# Reshaping an antibody Fv against a bacterial cyclase

The target was a cyclase from the Terrabacteria group.

Target sequence: MATMFVKHTVNDYASWKRVYDDFAQYRKENGVTGASVHRDAADPNTLVVTHQFGSLSQAQAFANSEELKSTMEKAGVSGPPEIWFTEDVESTPY

Starting Fv, numbered sequentially along each chain: VH: QVQLVQSGAEVKKPGASVKVSCKAFGYTFTNSTIHWVRQAPGQGLEWVGWIHGGVDLLNYAQKFQGRVTMTRDTSISTAYMELSRLRSDDTAVYYCARWILGRGALDIWGQGTMVTVSS VL: DIQMTQSPSSVSASVGDRVTIACRASESINNRLNWYQQRPGKAPQLLIYAASNLQSGVPSRFSGSGSGTDFTLTINSLQPEDFATYYCQQNKGWSPTFGGGTKLEIK

Predicted complex (target, then binder):
Amino acid sequence: MATMFVKHTVNDYASWKRVYDDFAQYRKENGVTGASVHRDAADPNTLVVTHQFGSLSQAQAFANSEELKSTMEKAGVSGPPEIWFTEDVESTPY
Amino acid sequence: QVQLVQSGAEVKKPGASVKVSCKAFGYTFTNSTIHWVRQAPGQGLEWVGWIHGGVDLLNYAQKFQGRVTMTRDTSISTAYMELSRLRSDDTAVYYCARWILGRGALDIWGQGTMVTVSS
Amino acid sequence: DIQMTQSPSSVSASVGDRVTIACRASESINNRLNWYQQRPGKAPQLLIYAASNLQSGVPSRFSGSGSGTDFTLTINSLQPEDFATYYCQQNKGWSPTFGGGTKLEIK
């Protein structure tokens, strides 16, 4: 299992969130099995978003898709994002 | 220390192509973007485009659409800019620069690559 | 693309003077405005980010202000090493464009 991390700044959170929520079906159809959205505590327009996948190759294919690129532009992502991948090791609910 | 090191000066004829390299040191190249900015002699800075070091994500200035190609080689932390169908007004110093998300700015610049287009 | 208009295109001033450089965006860019200094024969260097924040190592005689469409860079007590060209740059979107530059010449 793999996780894609995206860190980017947005022009307006509410506008971004509407576009992000509208993209939910595309995420599900393209291998996203879970997601989380985090706002930076000091700058709440800087976001860290996680997307979980069954495999690293699915995560890379999603990250390389034209649909994701166009959606980030539509959502008002300001400036280029940081993107990286991890292999999932554990997640512990308490 | 973070630095960007560019390939050497090039002299080209009109109609040729040029490919400039930019090798990154001291940070994780694949997480973020490299920008290309050019400066004609005696002129201002002109943004050409950016490429993400790790994924197929890039953006070109409209002026260069169809003539510029940006690529990368993650194994050697190197970005490339290729400009085709060169003309005399493409004569410029071409810089690469690292984008730093926390500041939203270009914090580290390469030394520049002079490209001269002349008959 | 967002157009950045810089004025003046050049200015001549003496050591110790106060100099103000203006930058105007074709649409609101909030505080997403950077200033760069380029000394002759050198690559540009980041001076100010997010309209008003000094990059590490930049002297306190430099300051930036503005938001929306109108921005200024101010140099108090001009020094000989401040002879350079200054560029603004917007970073609101995916096409971060530059102003035309202001050449500062020291008398």

All structures and binding outcomes here were predicted from models of the interface, not measured.

## The Ile83 strand and the Lys69 helix

The first step combined H:N31D/H52Y in the heavy chain with L:K92Q in the light chain, and it scored below the starting design. H:Asp31 lost the asparagine's backbone hydrogen bond to target Ile83 and its packing on Trp84 (target residues carry no prefix). H:Tyr52 still bonded to Ile83 but no longer to Pro81. These losses probably outweighed the new packing of L:Gln92 on Asn11.

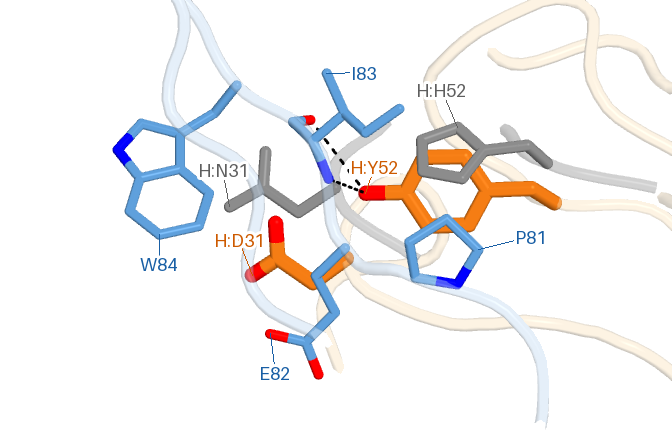
H:N31D/H52Y beside target Pro81 to Trp84, with old side chains gray, new ones orange and target residues blue. The close-ups each come from a single predicted structure, whose polar contacts are dashed; some don't hold up in repeat predictions, and the text doesn't count them.

With H:L57M and L:W94F, predicted binding was much stronger, and this design became the current lead. H:Met57 kept Lys69 and Pro81 but left Met72. L:Phe94 still lay against Lys69, Met72, Glu73, Val77 and Gly79, giving up Pro81 and the tryptophan's hydrogen bonds. Meanwhile H:Asn59 began to pack on Lys69 and hydrogen-bond to it, so the smaller ring may have let its neighbors settle against the helix.

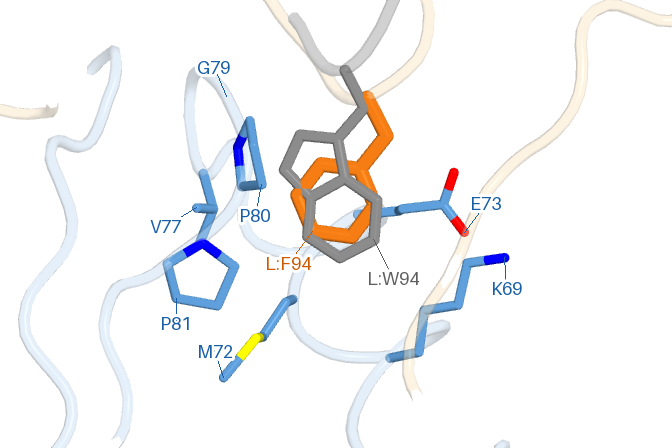
L:W94F among target Lys69, Met72, Glu73 and Val77.

The reversion H:M57L, paired with L:K92Y, was predicted to weaken binding. Leucine regained Met72, and L:Tyr92 added packing on Asn11, but H:Asn59 stopped packing on Lys69. Extra contacts at the substituted positions were no guarantee of a better interface.

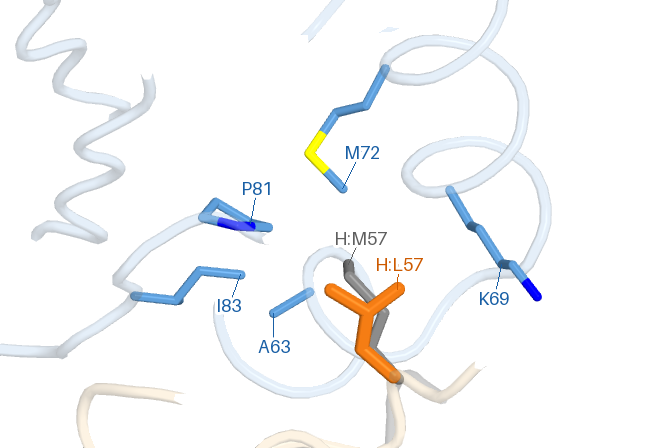
H:M57L near target Lys69, Met72 and Pro81.

## The Asn11 and Gly79 loops

L:R32T/F94R scored far below the current lead. L:Arg32 had hydrogen-bonded to Val10, Asn11 and Ser78, whereas threonine made no lasting contact. L:Arg94 formed a salt bridge with Glu73 but abandoned the ring's broad packing, and H:Leu58 and H:Asn59 lost their bonds to Lys69. A charge pair seemed a poor replacement for an aromatic surface.

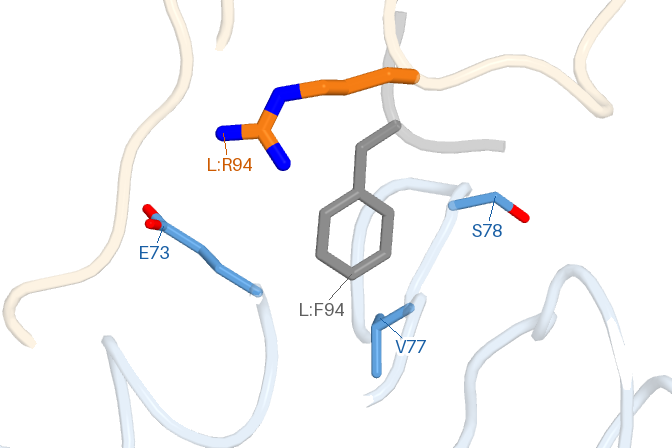
L:F94R near target Glu73, Val77 and Ser78, with the old binder overlaid on the new pose.

H:N31Q with L:R32G left predicted binding about the same, and the current lead stayed. Glycine shed all the arginine's contacts, while H:Gln31 kept the backbone bond to Ile83, hydrogen-bonded to Glu82 and packed on Trp84. Either gains and losses cancelled, or the arginine mattered less than its contacts suggested.

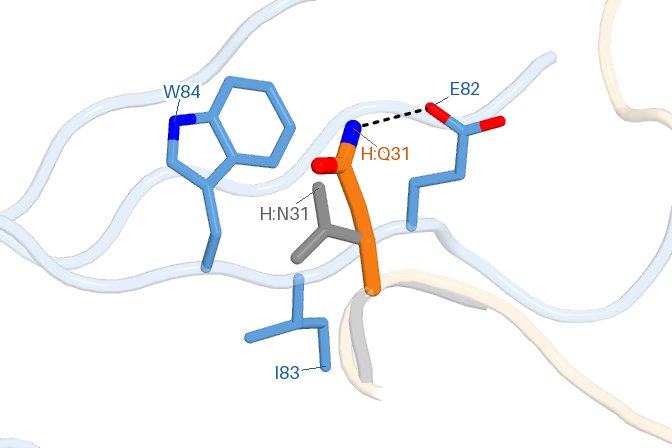
H:N31Q beside target Glu82, Ile83 and Trp84.

Next came H:T33I with L:G93Y, and predicted binding was much weaker. H:Ile33 rested on Pro80 as threonine had, but L:Tyr93 lost the glycine's backbone hydrogen bond to Gly79 and only grazed the loop. Glycine allows close approaches and unusual backbone angles, which this bond may have required.

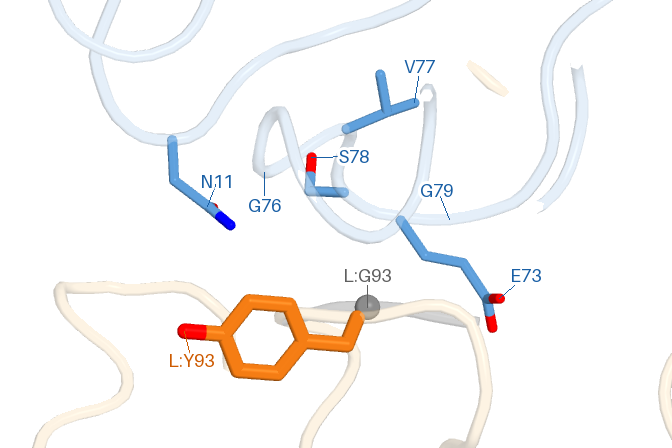
L:G93Y near target Asn11, Val77 and Gly79.

## The Lys7 strand and the surface around Pro80

H:L101Y with L:K92L scored below the current lead. The tyrosine kept Lys7, His8 and Glu82 and added Pro81, while L:Leu92 packed on Asn11. The cost may have been indirect, since L:Arg32 lost its bond to Asn11 and H:Asn59 its packing on Lys69.

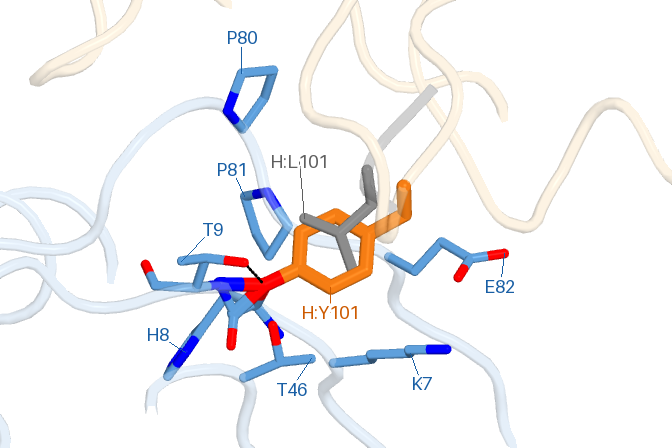
H:L101Y against target Lys7, His8, Pro81 and Glu82.

Pairing H:L101F with L:F94W was predicted to weaken binding greatly. H:Phe101 lost touch with His8. Tryptophan recovered its bonds to the Val77 and Gly79 backbone, yet H:Asn59 let go of Lys69 and H:Trp99 came off Gly79. The bulkier residues may have displaced their neighbors.

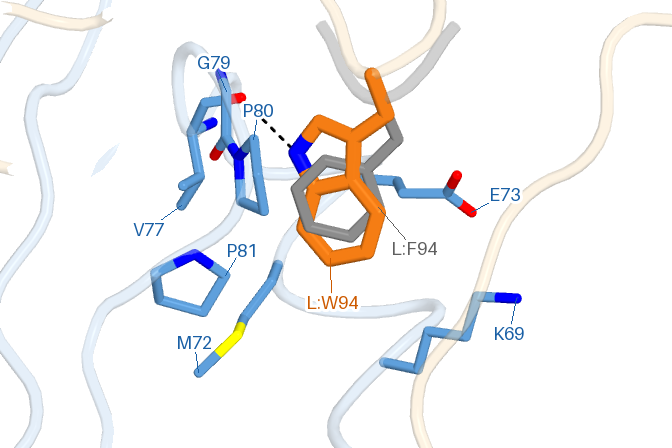
L:F94W among target Lys69, Met72, Val77 and Gly79.

The step joining H:W50Y to L:G93A/F94M scored far below the current lead. H:Tyr50 stayed on Pro80, but even alanine's methyl group at L:93 came with loss of the Gly79 bond. L:Met94 no longer reached Lys69, and the bonds from H:Asn59 to Lys69 and H:His52 to Pro81 disappeared. No single substitution could be blamed.

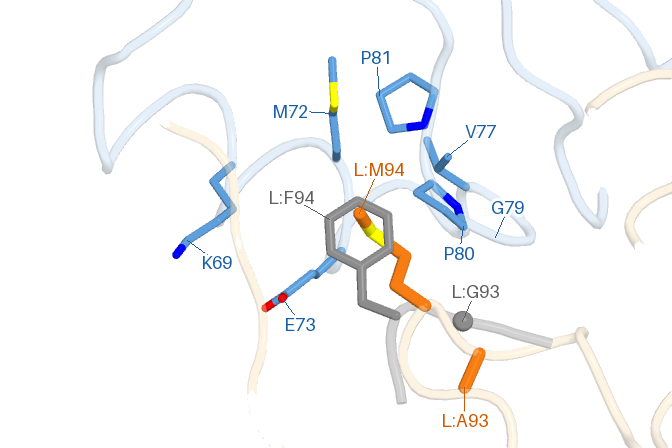
L:G93A/F94M beside target Lys69, Met72, Val77 and Gly79.

For H:T33L/N59Q with L:G93R, predicted binding was far weaker. H:Leu33 remained on Pro80, but H:Gln59 lost Lys69, and L:Arg93 traded the Gly79 backbone bond for a bond to Asn11. H:Asn31 and H:His52 also lost their bonds to Ile83 and Pro81, respectively, suggesting that the disturbance had spread.

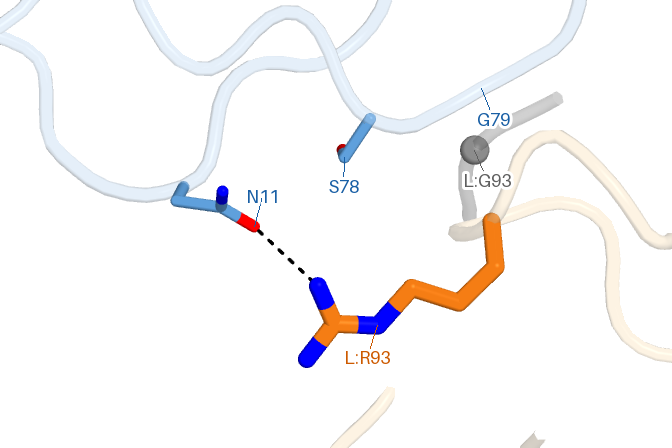
L:G93R near target Asn11, Ser78 and Gly79, with the old binder overlaid on the new pose.

## The flanks at Glu82 and Asn11

H:S32K/H35M/V55M was predicted to weaken binding sharply. H:Lys32 gained a salt bridge to Glu82, H:Met35 lost the histidine's faint touch on Pro80, and H:Met55 exchanged Phe85 for Ala63. Elsewhere H:Asn59 released Lys69, and L:Arg32 lost its bond to Ser78. Again, a new salt bridge apparently could not offset the losses.

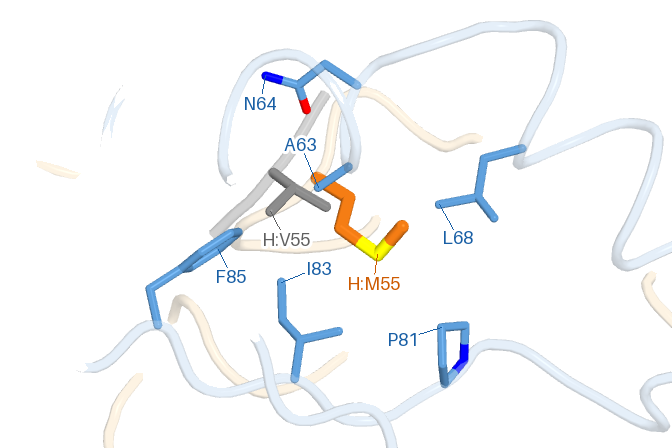
H:V55M among target Ala63, Ile83 and Phe85.

L:K92Y/F94W scored below the current lead. Tyrosine added packing on Asn11 and tryptophan bonded to the Val77 backbone, but L:Arg32 lost its Asn11 bond. H:Asn59 also lost Lys69, a contact missing from the earlier L:Trp94 designs too, which may explain why phenylalanine fared better.

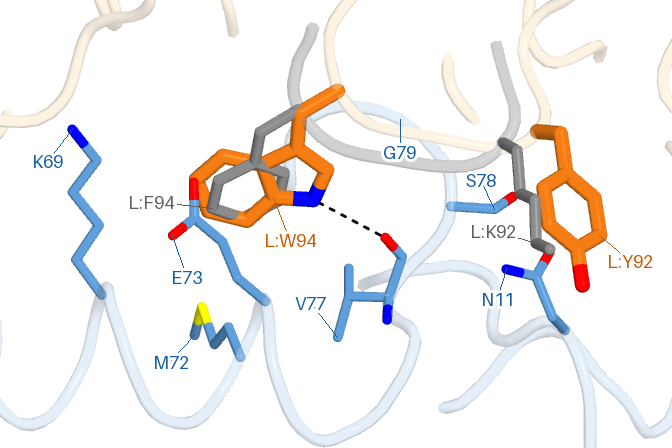
L:K92Y/F94W near target Asn11, Lys69 and Val77.

H:S32G with L:R32K/N91H was predicted to strengthen binding, and all three substitutions entered the current lead. L:Lys32 kept only the arginine's packing on Ser78, but L:His91 hydrogen-bonded to that serine, which asparagine had merely brushed. H:Gly32 hardly met the target, yet it may have made room nearby: H:His35 packed on Pro80, H:Val55 reached Ala63, and H:His52 regained its bond to Ile83.

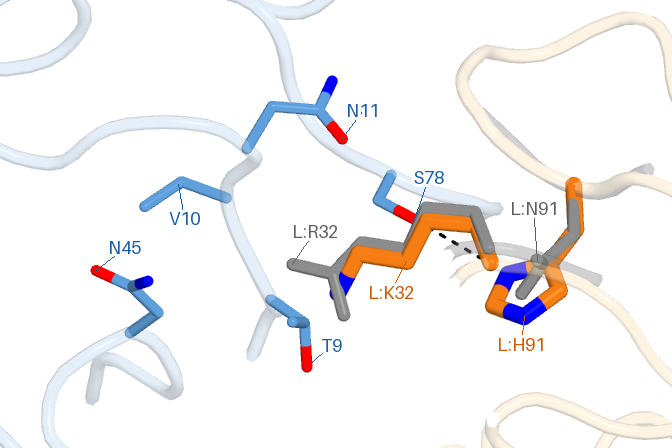
L:R32K/N91H beside target Val10, Asn11 and Ser78.

## The surface facing CDR-H3

Predicted binding was weaker with H:W99Y/L101F and the reversion L:H91N. H:Tyr99 kept Gly79 and Pro80 and bonded to the Ser78 backbone, while H:Phe101 exchanged Pro81 for Thr46. L:Asn91 lost the bonds to Ser78, H:His52 lost its bond to Ile83, and H:His35 and L:Phe94 came away from Pro80. A looser fit around that proline may have contributed.

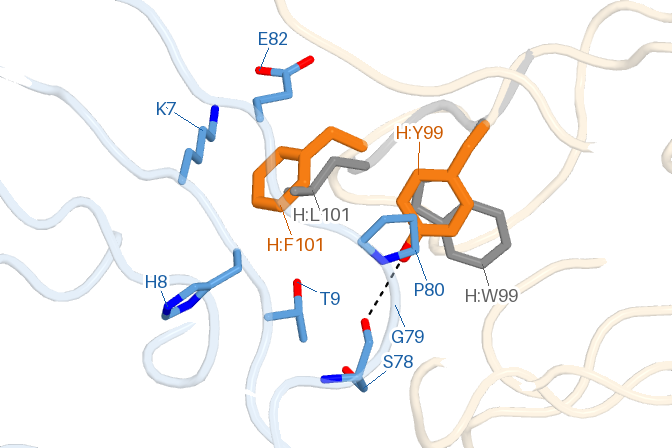
H:W99Y/L101F near target Lys7, His8, Ser78 and Pro80.

H:L101V with L:N30I scored above the current lead and was carried forward. The smaller valine kept Lys7, His8, Pro81 and Glu82, and L:Ile30 packed on Asn11, which asparagine had only skimmed. H:Trp99 gained a bond to the Pro80 backbone, perhaps because valine left it room. L:His91 lost its bonds to Ser78, so these appeared dispensable.

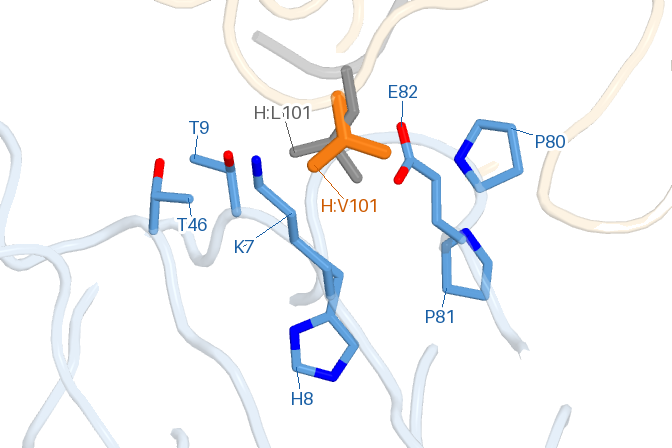
H:L101V against target Lys7, His8, Pro81 and Glu82.

## The whole interface

The best design carried H:S32G/L57M/L101V and L:N30I/R32K/N91H/W94F. It scored far above the start, and its interface was modeled with confidence.

Final sequence: VH: QVQLVQSGAEVKKPGASVKVSCKAFGYTFTNGTIHWVRQAPGQGLEWVGWIHGGVDMLNYAQKFQGRVTMTRDTSISTAYMELSRLRSDDTAVYYCARWIVGRGALDIWGQGTMVTVSS VL: DIQMTQSPSSVSASVGDRVTIACRASESIINKLNWYQQRPGKAPQLLIYAASNLQSGVPSRFSGSGSGTDFTLTINSLQPEDFATYYCQQHKGFSPTFGGGTKLEIK

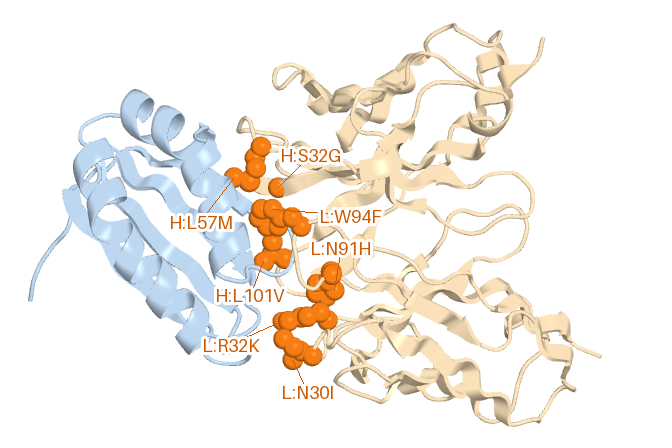
The final complex, with the target pale blue, the binder pale orange and side chains that differ from the start as orange spheres.

The predictions favored a binder that gripped the target backbone from Gly79 to Ile83, through hydrogen bonds from L:Gly93, H:Trp99, H:His52 and H:Asn31, while H:Thr33, H:His35 and H:Trp50 enclosed Pro80. At the Lys69 helix they preferred phenylalanine at L:94, with flexible H:Met57 and the short amide of H:Asn59. Compact aliphatic residues suited H:55 and H:101, and glycine at H:32, isoleucine at L:30, lysine at L:32 and histidine at L:91 accompanied gains.

They disfavored side chains at L:93, aromatic rings at H:101, tryptophan, methionine or arginine at L:94, the tested replacements of L:Lys92, and salt bridges gained at the expense of existing contacts. Because substitutions always came in groups, each preference remained an inference, best supported where it recurred across steps.